Interviewer: The starting design is an antibody Fv against protein E6 from Taupapillomavirus 1.

The target sequence is MAKPMRIRSLCEETGSTASSILISCIFCLKLLTEEEKLLFDRKFLSLVWRGDSPFGICERCCWQRAQLDCILNRDCCLEADGVQALFQRPLCSLIVRCMCCLRPLSLEEKNWCAATGQTFMLVRRHWRSTCPTCLASL

The antibody's heavy (HC) and light (LC) chains are VH: EVQLVESGAEVKKPGASVKVSCKASGYTSTNSLVTWVRQAPGQGLEWMGWIRFNNGNTNYAQRLQGRVTMTTDTSTSTAYMELRSLRSDDTAVYYCARYSEELYRDGQYYGPPWGQGTLVTVSS VL: DIQMTQSPSSLSASVGDRVTITCRASQSVTRFLNWYQQKPGKAPKLLISAIKFLVSGVPSRFSGSGSGTDFTLTISSLQPDDFATYYCQQTYSSAWTFGQGTKLEIK

This is the structural model for those sequences.
Amino acid sequence: MAKPMRIRSLCEETGSTASSILISCIFCLKLLTEEEKLLFDRKFLSLVWRGDSPFGICERCCWQRAQLDCILNRDCCLEADGVQALFQRPLCSLIVRCMCCLRPLSLEEKNWCAATGQTFMLVRRHWRSTCPTCLASL
Amino acid sequence: EVQLVESGAEVKKPGASVKVSCKASGYTSTNSLVTWVRQAPGQGLEWMGWIRFNNGNTNYAQRLQGRVTMTTDTSTSTAYMELRSLRSDDTAVYYCARYSEELYRDGQYYGPPWGQGTLVTVSS
Amino acid sequence: DIQMTQSPSSLSASVGDRVTITCRASQSVTRFLNWYQQKPGKAPKLLISAIKFLVSGVPSRFSGSGSGTDFTLTISSLQPDDFATYYCQQTYSSAWTFGQGTKLEIK
């Protein structure tokens, strides 16, 4: 049986609720709050399994690491037209993650980023932009 | 803990160049980035640019483009900022700060260390 | 470049006061907004990373909030050690920018 990647799925499998299930942050080992567990799923983040123990990421670690990662590993920033021209690839062929929550963007979200003039960053040889959900929740 | 030590204060004439060094004491990874920030007397902070150690990539403030060069020496863990064609309004304290993977550890972010600042005075 | 505008440029306050400093970006900087503290003759010190998260060792009386373009630094109960100049900074674009600073003085 495949291990669940979402906290909601793990709750269903174990008969737990978001308030009752204990999920530790992979980085700081502190327990996620109920709100953090719900936000983890809304951001489409995936649980990391160490043996039979599931781990998520808390909001503090997610936000601070995302910024530091961009500072240390950002190679360039382009608008969508620049990305497609420079790398000779359409957006549909590129994997782009949100720079805030790190989940993969759908084609619809990538097109939205292009249409609204969002920046595309090349970080660790991978593209990042800002998903509509993270931008709206700012 | 990493400390950054900058080179000493300098007095320069207009038209000269200055090169300020920023040496990390202690361990830092080669995946690091140094930013330079200056502050004229009584003024706010002005970002000058950054340089990445592992590939030498830079980005400079637009108003300094053509006058500034940032370099690194990975063997000595030292970053350099050179400002050419000095003018009197380049009189400032020049700070470096260094970001590295080690700043985030055990779930805590410690923020980048900063150099003590280097006063550069440009006078005729 | 993304312009960062702080308000007020200076203010006077007493120990125990609640102090609020604002920062406005000329375009969205997403969550890449930081707050620095600087005392005279010293290098700046990072207080808050990513809008609202305290850097290790920063007292809990400091807090940050905001969204996209509008950001706030709050000191809930001002202490003598808090009299300094405060700067916001964006790292969203490759060309970083600071706000012009807010000087917080003892009344």

How does it sit?

Designer: It lies along the target's helical stretch from R60 to N73. HC CDR-H3 reaches target F27, Q64 and L72, while the LC loops cover target W63, Q67 and M99. Numbering is sequential along each chain; antibody residues carry HC or LC, and all others are the target's. Every structure and outcome here is computed, not measured.

Interviewer: The first mutant combines HC R52->F and HC Y99->R. The arginine hydrogen-bonds to the L72 backbone and touches N73, and the tyrosine rests on I71. What happens?

Designer: It ranks far worse, with no reliable pose to inspect. Losing a hydrogen-bond donor could hurt, as could putting a charge beside I71, but the two can't be separated.

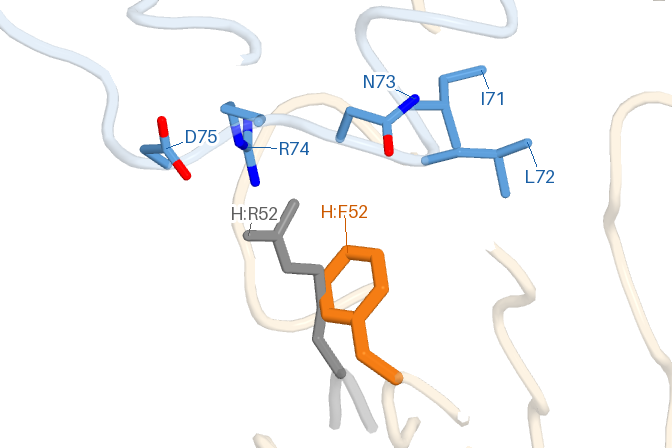
HC R52->F is shown near target I71 through D75, with the old side chain gray, the new one orange and target residues blue. The close-ups each come from a single predicted structure, whose polar contacts are dashed; some don't hold up in repeat predictions, and the text doesn't count them.

Interviewer: What about LC N34->V, where the asparagine hydrogen-bonds to Q67?

Designer: That ranks better and becomes the incumbent. The valine makes no lasting target contact, and the bond from LC S49 to Q67 also goes, so contacts don't explain the gain. Perhaps a small nonpolar residue supports the surrounding loops better.

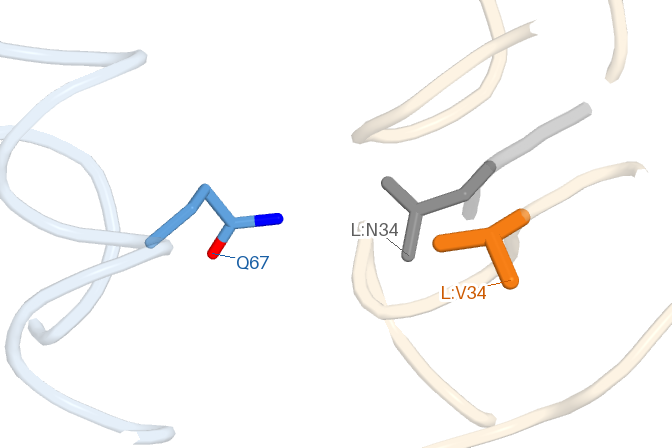
LC N34->V is shown with target Q67.

Interviewer: Next come HC R52->Y and LC Y92->T. The arginine now bonds to the L72 and R74 backbones. The tyrosine lies against M99, bonds to T119, and holds R74 through its own backbone.

Designer: This mutant ranks far worse. HC Y52 bonds to the I71 backbone instead and leans on L72, while LC T92 keeps only the backbone bond to R74. Both sites give up polar contacts, so either could be responsible.

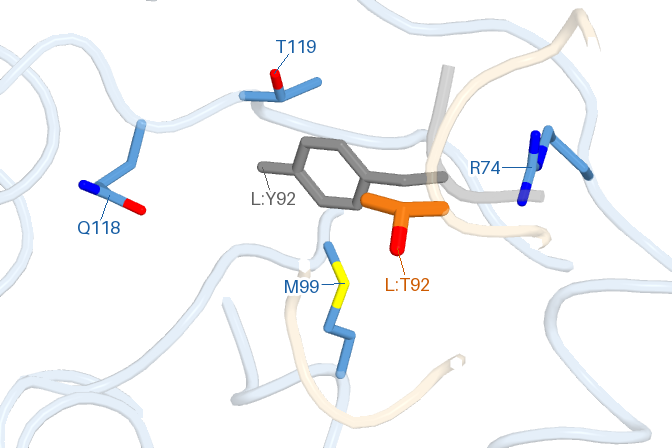
LC Y92->T is shown with target R74, M99, Q118 and T119.

Interviewer: And HC Y99->V with LC F32->W? The first ring touches I71, and the second Q67, C70 and M99.

Designer: The pair ranks worse. LC W32 keeps those neighbors and adds C100, but HC V99 leaves I71 and only grazes L68 and L72. The valine may be too short, or the tryptophan too bulky.

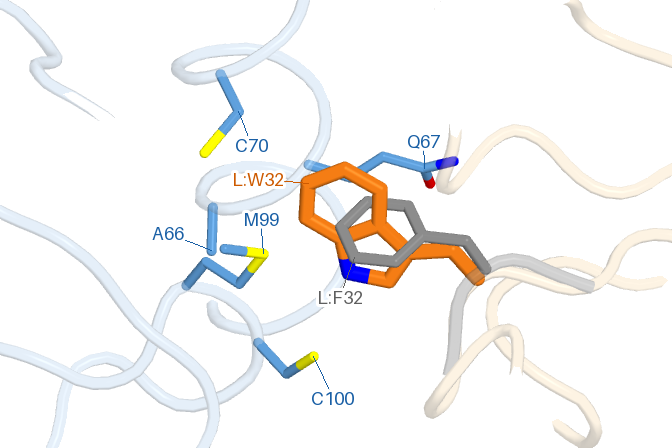
LC F32->W is shown with target A66, Q67, C70, M99 and C100, the old binder overlaid on the new pose.

Interviewer: Take LC K52->I, which replaces a lysine resting on W63, together with LC Y92->N, at the tyrosine beside R74, M99 and T119.

Designer: It ranks about the same, so the incumbent stays. LC I52 contacts L138, and LC N92 just brushes its neighbors. Unless the swaps offset each other, the tyrosine is dispensable, which points suspicion for the earlier drop toward HC R52->Y.

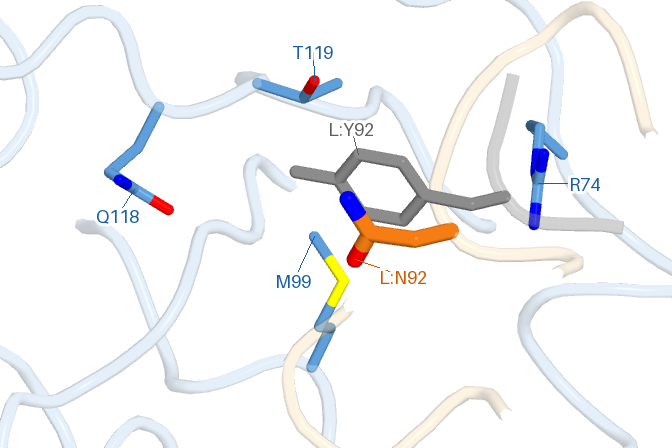
LC Y92->N is shown with target R74, M99, Q118 and T119.

Interviewer: How about HC W50->F and HC E101->L? The tryptophan hardly reaches R74, while the glutamate forms salt bridges with R65 and R124 and touches L72.

Designer: They rank far worse, and no trustworthy pose emerges. Leucine can't pair with those arginines, which is a plausible cause, though the tryptophan might matter to the antibody's own structure.

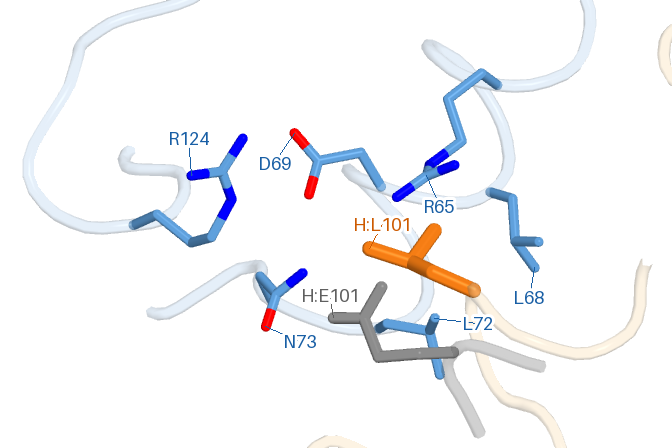
HC E101->L is shown with target R65, L68, D69, L72, N73 and R124.

Interviewer: Another mutant has HC Y104->W and LC R31->F. The tyrosine contacts F27, C61, Q64 and R65. The arginine stretches across W63, C100, C134 and L138, bonding to the C134 backbone.

Designer: It ranks far better, and both swaps enter the incumbent. LC F31 settles among W63, A66, Q67, M99 and C100, keeping a backbone bond to Q67. HC W104 covers F27, Q64 and R65, and HC Y99 and HC L103 gain contact with L68. A ring probably suits the largely nonpolar patch at W63 better than a charge, but the credit belongs to the pair.

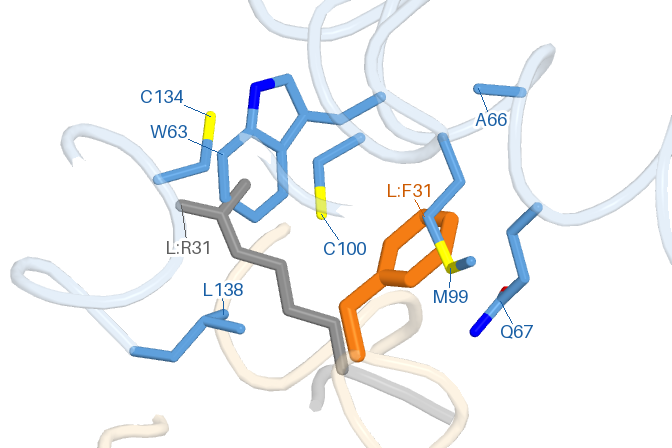
LC R31->F is shown with target W63, A66, Q67, M99, C100, C134 and L138.

Interviewer: What of HC S32->G and HC E101->R? The serine skims L72, and the glutamate touches it while pairing with R65.

Designer: The result ranks worse. HC G32 still skims L72 and HC R101 still touches it, but the salt bridge is gone, as is the bond from HC N31 to N73. Both replacements of this glutamate remove its negative charge, which suggests the charge matters, though neither comes alone.

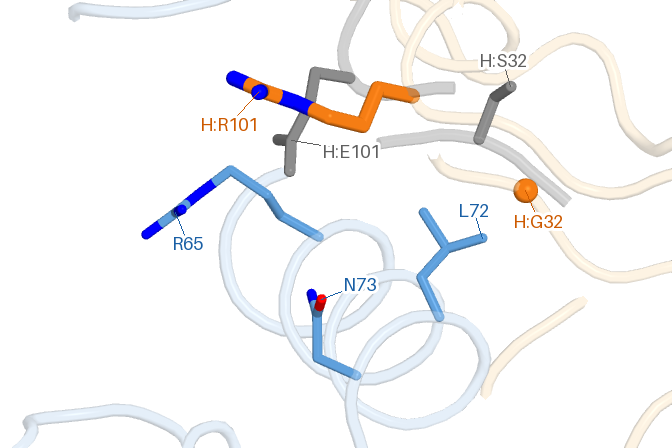
HC E101->R and HC S32->G are shown with target R65, L72 and N73.

Interviewer: Suppose LC V34->N puts the asparagine back, where valine now only grazes Q67.

Designer: That ranks worse. The hydrogen bond to Q67 returns, while LC F31 loses its backbone bond to the same residue. Valine is now preferred in two backgrounds, so the asparagine's bond apparently doesn't repay the cost of housing a polar group there.

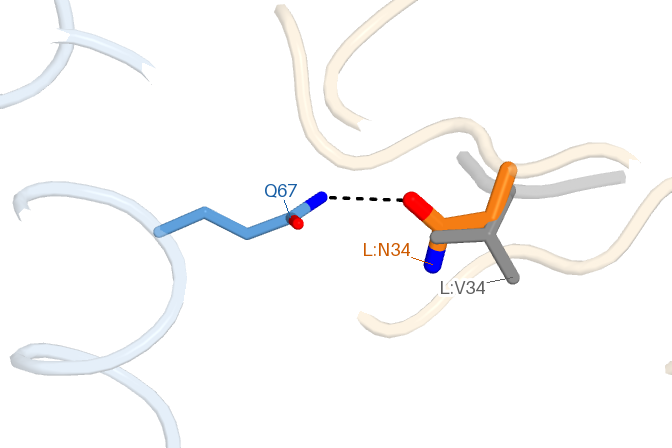
LC V34->N is shown with target Q67.

Interviewer: Then there's HC W104->Y with LC F31->D. The tryptophan covers F27, Q64 and R65, and the phenylalanine sits among W63, A66, Q67, M99 and C100.

Designer: It ranks worse than the incumbent. HC Y104 regains C61. LC D31 hydrogen-bonds to W63 and touches L138, but leaves A66, M99 and C100. That fits a preference for nonpolar packing there, although both positions again change together.

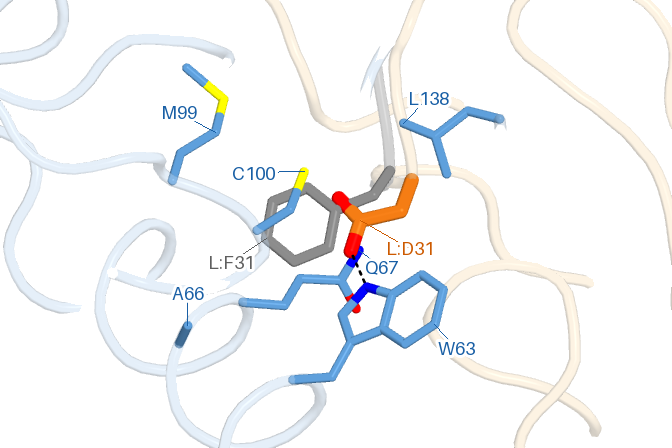
LC F31->D is shown with target W63, A66, Q67, M99, C100 and L138.

Interviewer: What do HC G107->N and LC L33->D do? The glycine is only just in reach of F27, C28 and L29, and the leucine of Q67.

Designer: The ranking is essentially unchanged, and neither is kept. HC N107 bonds to the F27 backbone and lies against C28 and L29, while LC D33 stays marginal. The added contacts may be worth little, or the aspartate may cancel their benefit.

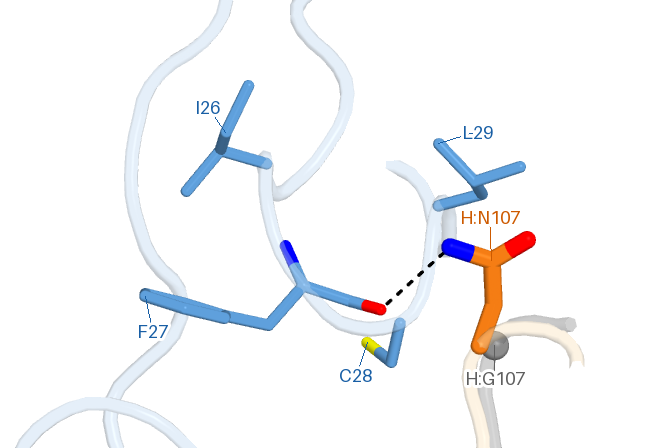
HC G107->N is shown with target I26, F27, C28 and L29.

Interviewer: Consider LC A50->D and LC S93->G. The alanine sits against W63, and the serine has a glancing contact with R74.

Designer: This one ranks far worse. LC D50 contacts Q67 instead of W63, LC G93 remains peripheral, and HC Y99 and HC L103 lose L68. A carboxylate may be hard to accommodate against the helix, though glycine could also loosen its loop.

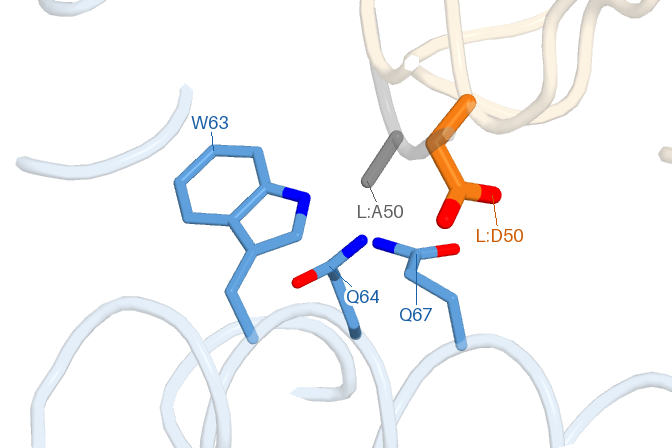
LC A50->D is shown with target W63, Q64 and Q67.

Interviewer: And LC F32->H alone? That ring touches Q67, C70, M99 and M121.

Designer: The mutant ranks worse. Histidine keeps only C70. As a single swap, it's direct evidence for phenylalanine, which seems to fit these methionines better than a smaller, more polar ring.

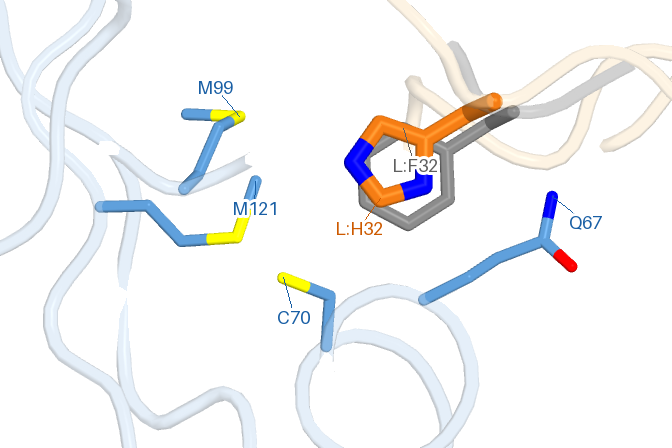
LC F32->H is shown with target Q67, C70, M99 and M121.

Interviewer: What about HC Q108->K and LC V55->P? The glutamine has no consistent target contact, and the valine scarcely meets Q64.

Designer: Together they rank better and join the incumbent. HC K108 only brushes F27, and LC P55 has no stable contact. Elsewhere, HC Y109 gains a bond to Q64 and HC R52 one to the R74 backbone, while LC F31 loses its bond to Q67 and LC F53 leaves W63. The benefit may come indirectly through loop shape, but the contacts don't settle it.

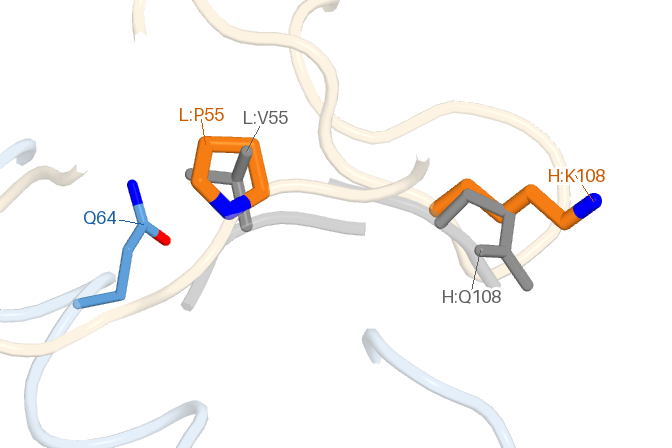
LC V55->P and HC Q108->K are shown with target Q64.

Interviewer: Which design is best overall?

Designer: That last mutant, which carries HC Y104->W, HC Q108->K, LC R31->F, LC N34->V and LC V55->P. It ranks far better than the start, with a confidently predicted interface.

Its sequences are VH: EVQLVESGAEVKKPGASVKVSCKASGYTSTNSLVTWVRQAPGQGLEWMGWIRFNNGNTNYAQRLQGRVTMTTDTSTSTAYMELRSLRSDDTAVYYCARYSEELWRDGKYYGPPWGQGTLVTVSS VL: DIQMTQSPSSLSASVGDRVTITCRASQSVTFFLVWYQQKPGKAPKLLISAIKFLPSGVPSRFSGSGSGTDFTLTISSLQPDDFATYYCQQTYSSAWTFGQGTKLEIK

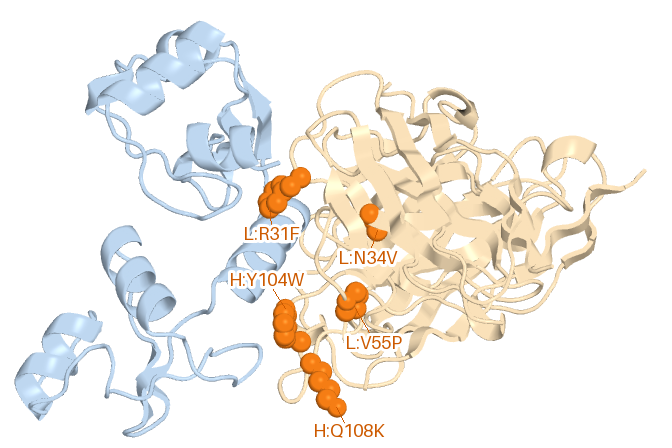
The whole final complex is shown with the target pale blue, the binder pale orange and the side chains that differ from the start as orange spheres.

Interviewer: So what does this target want from a binder?

Designer: The predictions favor aromatic packing along the helix: LC F31 against W63, A66 and C100, LC F32 against C70, M99 and M121, HC W104 by F27 and Q64, and HC Y99 on I71. They also favor keeping two charged residues, HC E101 paired with R65 and R124, and HC R52 bonding to the backbone at I71, L72 and R74. Small nonpolar side chains suit LC 34 and probably LC 50, and HC K108 with LC P55 helps as a pair.

They argue against asparagine at LC 34 and histidine at LC 32, the only positions tested alone. With less certainty, they discourage aspartate at LC 31 or LC 50, aromatics at HC 52, and giving up the glutamate at HC 101. On this surface, an extra hydrogen bond is no guarantee of better predicted binding.